# Side-chain changes in a minibinder against a cyanobacterial Crp/Fnr regulator

The starting design is a 65-residue minibinder that lays two helices against a Crp/Fnr family transcriptional regulator from Cyanophyceae. All structures and binding effects here are evaluated in silico, not measured.

Target: MRFKRYEQVNFVNHSLWKIHKGYIRTLTYDSQGEPVPTGFWSAGSIIGYPIAQTYPYIAQCLTTVEAEYLDVGDRLSREMLLSQVRQSHTLLKIAHCKHAEQRLLQLICWLSEGFGRLVGDRRQIDLKLTHQEIAESIGITRVTVTRLIKTLEKKGHIVWNSHEKMVSQTTFEQHYVSLSSQA

Starting design: DDEDDEEIEQMEEDLKQVAKDAAGNKKRKKQVRILIVIMGHPIGILMGGRFDKEEFLRESDEILS

Computed backbone of the complex, before any changes:
Amino acid sequence: MRFKRYEQVNFVNHSLWKIHKGYIRTLTYDSQGEPVPTGFWSAGSIIGYPIAQTYPYIAQCLTTVEAEYLDVGDRLSREMLLSQVRQSHTLLKIAHCKHAEQRLLQLICWLSEGFGRLVGDRRQIDLKLTHQEIAESIGITRVTVTRLIKTLEKKGHIVWNSHEKMVSQTTFEQHYVSLSSQA
Amino acid sequence: DDEDDEEIEQMEEDLKQVAKDAAGNKKRKKQVRILIVIMGHPIGILMGGRFDKEEFLRESDEILS
């Protein structure tokens, strides 16, 4: 099935979906109605309420998306489940960073690793988030995200404009790989 | 499977530290609680009966309180 950008995929309870093309973010809402991003997903990922068990469970298309319905009983592998745990763990660690600038840089580096590609000495980010979507992901205001992006650009860590979203490989290695203890 | 178990044990240790550090911030505490809930279900499926999901969630919530 094909979905449009910003379409909410209305998951009926007990459905799983395999993503074939495009990007989806999943989210819930807290008791005050604030959105809480819970994950980011691309081709090869499986999403759905039966895995996440959060209420409400919202899947929002960030691009045109092609996805396939799956029966829960037949198709889950250990690697599919472990990849869910790894992403949740990584988002939890990023949310834990005490300094908002570091939290933003960690999110950008993580996006460049999982939703990007290495091009020369730069990591291009293919999953393009708005400043508001970034703000929701790391629990700060959109205005603060805008300010921090300018700071990271001035420091030479990123390029962040309408044409290009990237982080330098040097920044990725010094500020993400070193802190992650990739051993 | 032993490699998965070791990875999950390391994640649990990291989670306890994250929960302790989040306790002083209401917004981060809520996000941390939700992410802990999300981790518990797939871990429970992956580990079968070797993982007490309800105890994991209860301990995490106590740390966050």

Binder helix 1 follows the target helix that carries L82, V85, H89, L92 and H96, with acidic residues near the binder's N-terminus pairing with target R78 and R86. Binder helix 2 lies against the same target helix and reaches across to strand residues T28, V36 and T38. Each candidate is built on, and compared with, the best design so far, called the reference.

## A to V at position 22

Binder A22, in helix 1, has no steady contact with the target. With valine in its place, predicted binding rises sharply.

V22 only grazes target A95 and H96. Elsewhere, binder K30, I34 and I38 pick up target Q32, D30 and A52, respectively, while binder V32 loses target L92 and binder H41 loses target I51. The new contact is small for so large a gain, so the bigger side chain may help by adjusting how the helices sit. This candidate becomes the reference.

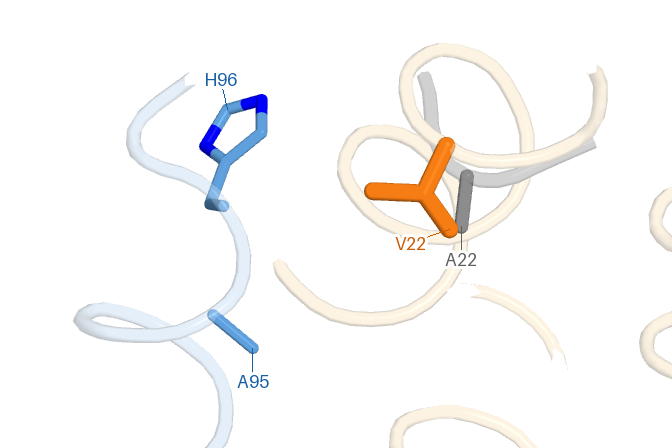
A to V at position 22 beside target A95 and H96, with the old side chain gray, the new one orange and target residues blue. Only one of the repeated predictions is pictured each time, with dashes for its possible hydrogen bonds; the text counts only contacts that most of the models share.

## I to R at position 45

Binder I45, in helix 2, rests against target L81. The model places the arginine candidate about level with the reference.

R45 still touches L81, probably through the nonpolar stem of its side chain. The change is not kept.

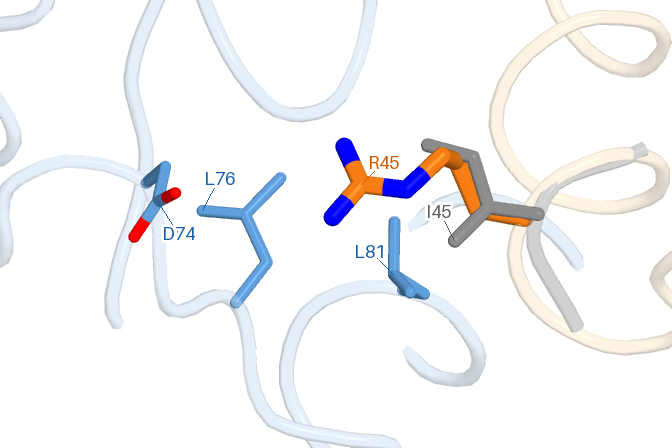
I to R at position 45, with target D74, L76 and L81.

## H to K at position 41

Binder H41, in helix 2, hydrogen-bonds to target Q53 and the backbone of target P50. Lysine here seems to diminish predicted affinity severely.

The model cannot place this candidate reliably, so its contacts are unknown. A flexible, charged chain may fit poorly where a compact ring sat. H41 stays.

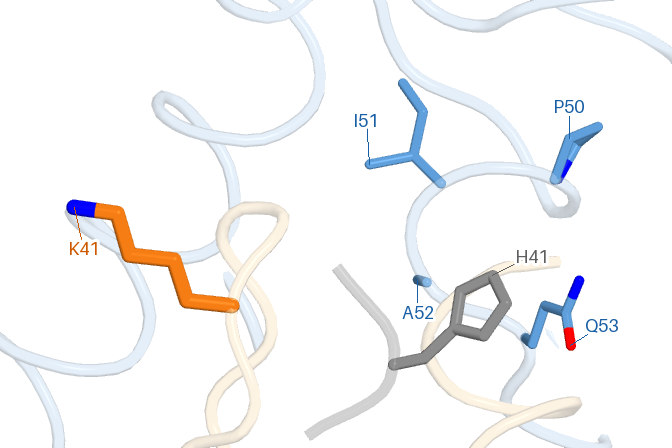
H to K at position 41, overlaid on the reference pose, with target P50, I51, A52 and Q53.

## G to L at position 24, H to R at position 41, L to I at position 46

Binder G24 sits in the loop between the helices, without steady target contact. H41 bonds to target P50 and Q53, and binder L46, in helix 2, touches target R78, L81 and L82. Per the model, binding after these changes moves steeply downward.

No dependable pose emerges. A long cation at 41 echoes the previous candidate, but losing glycine could also strain the loop, and the effects cannot be separated. All three are discarded.

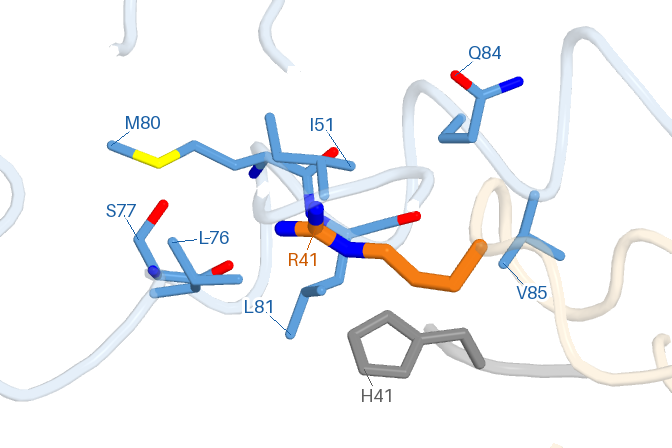
H to R at position 41, overlaid on the reference pose, with target residues including I51, L81, Q84 and V85.

## V to T at position 18

Binder V18, in helix 1, lies against target L92 and H96. With threonine, modelled binding drops far below the reference.

T18 touches the same two residues, although binder I38 loses target A52. Threonine has nearly the shape of valine, so the likely cost is a hydroxyl replacing a methyl on a nonpolar patch. V18 stays.

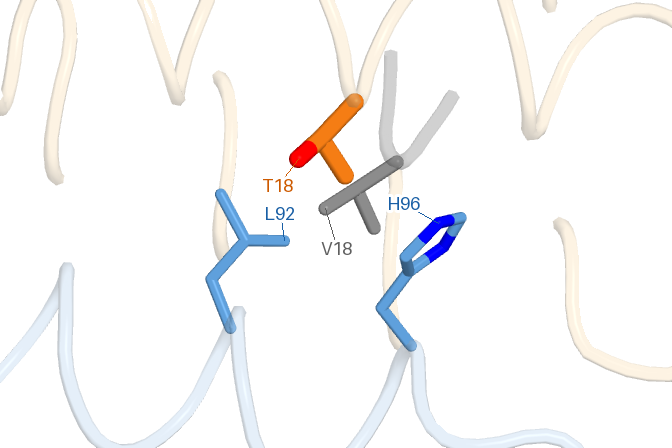
V to T at position 18, with target L92 and H96.

## E to L at position 7, L to M at position 15, L to Q at position 46

In helix 1, binder E7 forms a salt bridge with target R86, and binder L15 meets target L92. Binder L46 covers target R78, L81 and L82. The prediction ranks this candidate far beneath the reference.

Its placement is uncertain. Removing a charge pair and putting an amide among leucines are both plausible costs, but neither is isolated. None of the changes is kept.

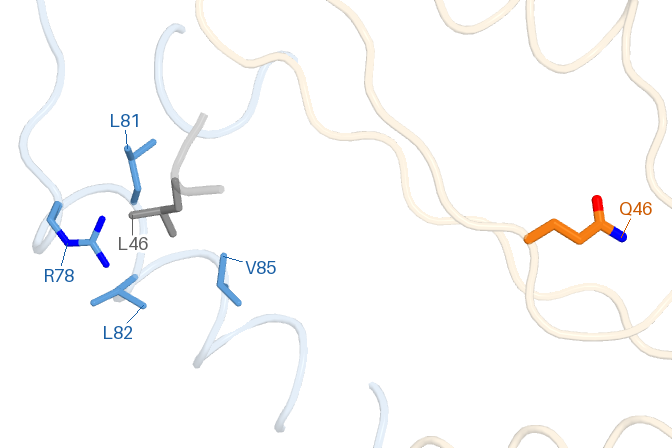
L to Q at position 46, overlaid on the reference pose, with target R78, L81, L82 and V85.

## V to Q at position 18

Binder V18 again starts against target L92 and H96. Glutamine appears to weaken predicted affinity greatly.

The model settles on no trustworthy arrangement. Two polar replacements of different sizes have now fared badly, suggesting that this site needs a nonpolar side chain. The reference stands.

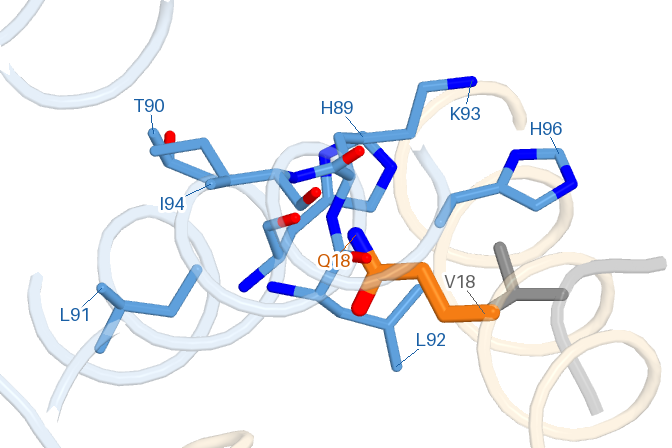
V to Q at position 18, overlaid on the reference pose, with target residues including H89, L92, K93 and H96.

## P to W at position 42

Binder P42, in helix 2, nestles against target L81 and V85. With tryptophan, computed binding moves a long way down.

W42 reaches target I51, L81 and Q84 but leaves V85. Binder V32 regains target L92, while binder V18, K30 and I38 lose target L92, Q32 and A52, respectively. Binder R50 also comes near the like-charged target R78. The bulky ring probably shifts the whole binder, and it is not kept.

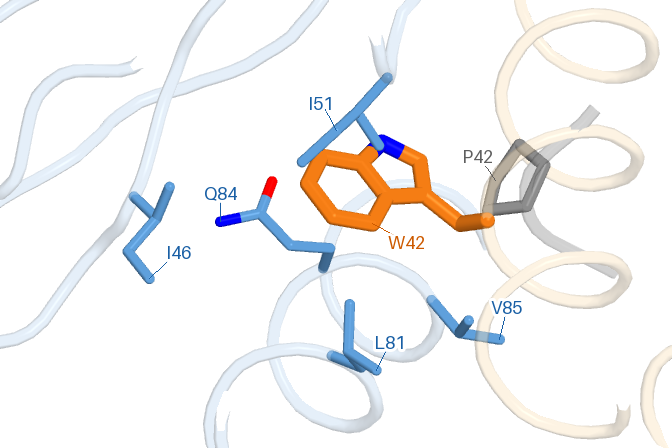
P to W at position 42, with target I46, I51, L81, Q84 and V85.

## M to N at position 11

Binder M11, in helix 1, spans target V85, R86 and H89. Asparagine makes predicted binding fall sharply.

The candidate has no reliable pose. A short polar side chain presumably cannot cover the surface that methionine does. M11 stays.

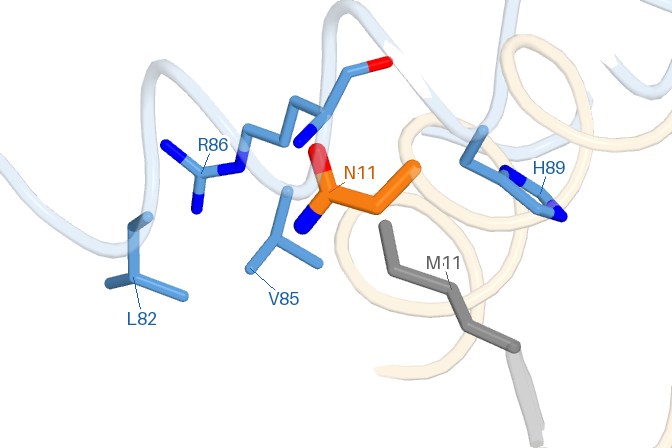
M to N at position 11, overlaid on the reference pose, with target L82, V85, R86 and H89.

## D to Q at position 1

Binder D1, at the N-terminus, forms a salt bridge with target R78. The glutamine candidate is computed to be roughly even with the reference.

Q1 still touches R78 without the charge pairing. An exposed salt bridge at a chain end likely contributes little. The reference is unchanged.

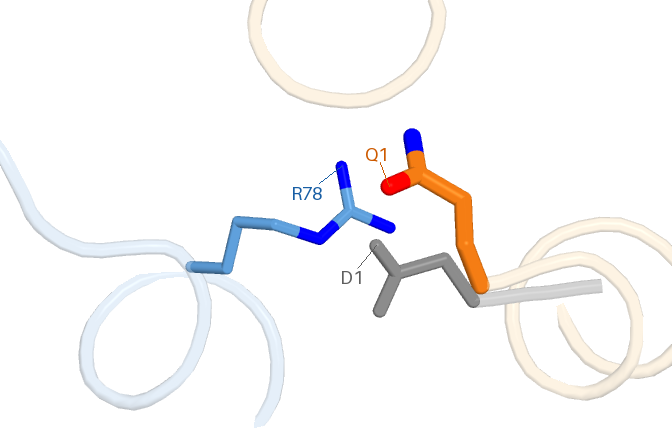
D to Q at position 1, with target R78.

## E to G at position 7, D to E at position 14, L to M at position 35

Binder E7 pairs with target R86. Binder D14, in helix 1, touches and hydrogen-bonds to target H89, and binder L35, in helix 2, contacts target L91 and L92. Together, the changes seem to cut predicted affinity heavily.

G7 makes no steady contact, E14 keeps only the hydrogen bond, and M35 adds target T38 and S88. Binder V32 gains target L92, but binder I8, M11 and I36 lose target L82, R86 and L92, respectively. Glycine removes the salt bridge and may loosen helix 1, though its share of the loss is unknown. The set is dropped.

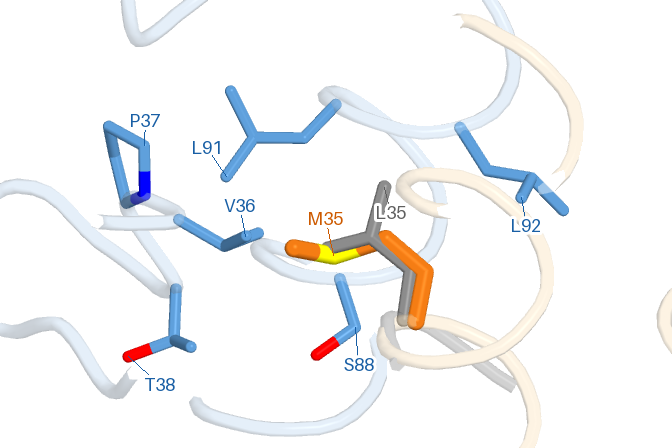
L to M at position 35, with target residues including T38, S88, L91 and L92.

## D to E at position 14, K to R at position 27, P to A at position 42

Binder D14 bonds to target H89, binder K27 in helix 2 touches target G139, and binder P42 meets target L81 and V85. Per the model, binding moves upward from the reference.

E14 keeps the hydrogen bond, R27 stays on G139, and A42 just brushes target I51, L81 and V85. Binder K30, Q31 and V32 gain target D30, V36 and L92, respectively. Binder H41 loses both hydrogen bonds, so their loss alone is unlikely to explain the earlier results at 41. Replacing proline may relax helix 2, but no single change can be credited. All three carry forward into the new reference.

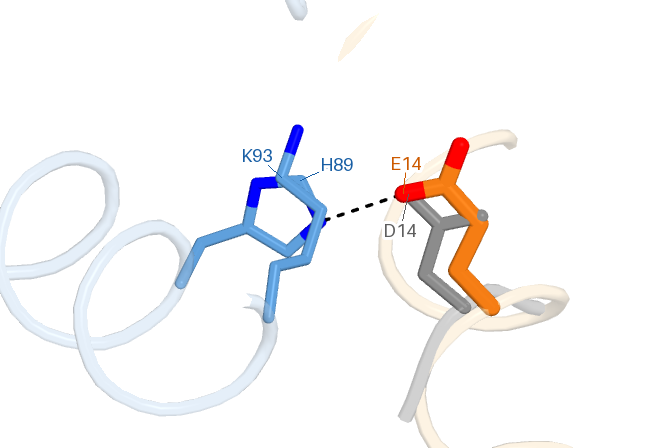
D to E at position 14, with target H89 and K93.

## D to Y at position 4, I to F at position 34, I to M at position 38

Binder D4, in helix 1, forms salt bridges with target R78 and R86 and touches L82. In helix 2, binder I34 contacts target T28, D30 and V36, while binder I38 contacts target T38, A52, T54 and Q84. With these changes, modelled binding drops.

Y4 touches R78 and L82 without either salt bridge, F34 keeps its partners, and M38 loses Q84. Binder K30 trades its contact with target Q32 for a salt bridge with target D30, and binder V18 loses target L92. Lost charge pairing or altered packing could be responsible. None is kept.

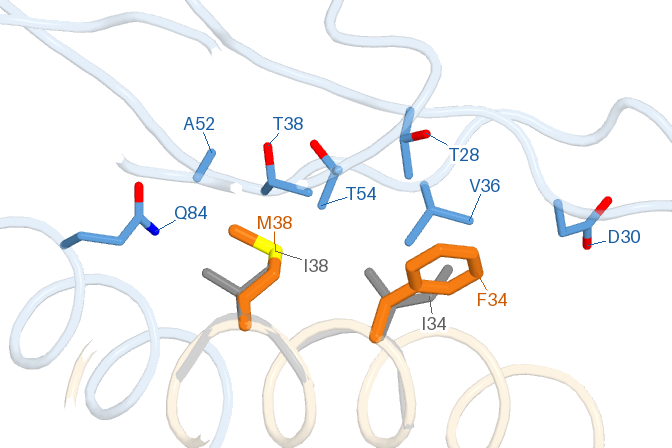
I to F at position 34 and I to M at position 38, with target T28, D30, V36, T38, A52, T54 and Q84.

## D to S at position 21

Binder D21, in helix 1, lies against target H96 and hydrogen-bonds to it. The model puts the serine candidate below the reference.

S21 keeps the bond but loses the packing, and binder R28 gains a bond to the backbone of target C97. Aspartate's size or charge probably suits the histidine better. D21 stays.

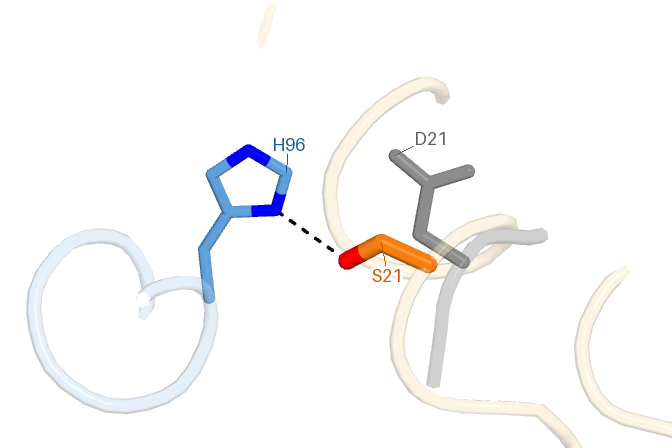
D to S at position 21, with target H96.

## L to I at position 46

Binder L46 contacts target R78, L81 and L82. Isoleucine seems to leave predicted affinity about intact.

I46 keeps all three partners. This tolerance suggests that the earlier three-change candidate containing I46 suffered from position 24 or 41 instead. The reference is retained.

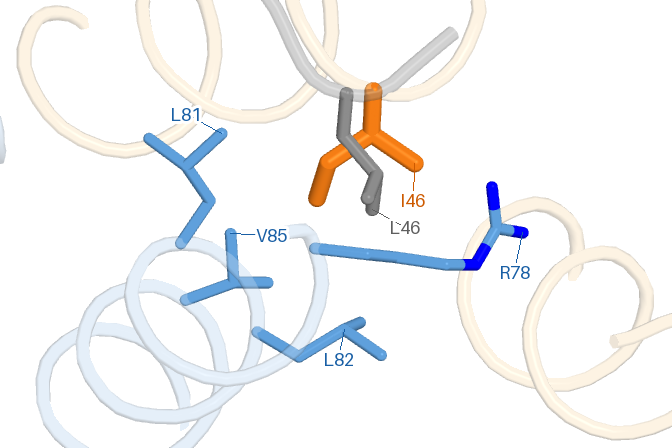
L to I at position 46, with target R78, L81, L82 and V85.

## The final design

The best design combines A to V at position 22, D to E at position 14, K to R at position 27 and P to A at position 42. It is predicted to bind far better than the start, with a confidently modelled interface.

Final design: DDEDDEEIEQMEEELKQVAKDVAGNKRRKKQVRILIVIMGHAIGILMGGRFDKEEFLRESDEILS

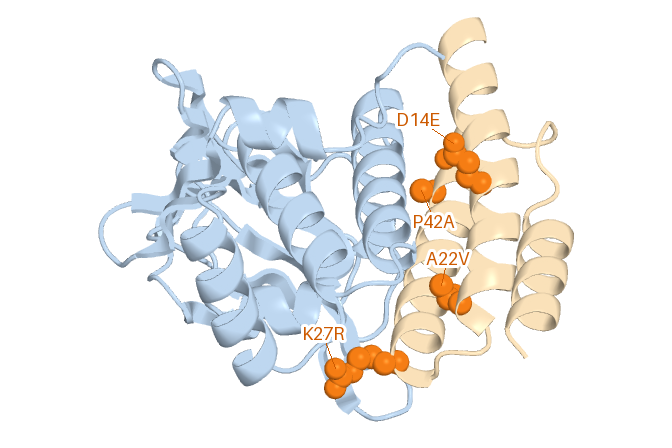
The final complex, with the target pale blue, the binder pale orange and side chains that differ from the start as orange spheres.

## What this target wants from a binder

The predictions favor nonpolar coverage of the target helix from L81 to H96. The clearest evidence is for binder M11, a long side chain over target V85, R86 and H89, and for binder V18 and V22 near target H96. Binder L15, I34, L35, I38 and M39 complete the modelled interface, though none is tested alone. Position 46 accepts leucine or isoleucine.

Around this core, the predictions favor aspartate at binder 21 and an acid at 14, facing target H96 and H89. Acids at binder 4 and 7, facing target R78 and R86, look worth keeping, although the evidence comes only from grouped changes. Binder positions 1 and 45 are more forgiving.

The predictions disfavor polar side chains at binder 11 and 18, lysine and possibly arginine at 41, and a bulky ring at 42, where small alanine is accommodated.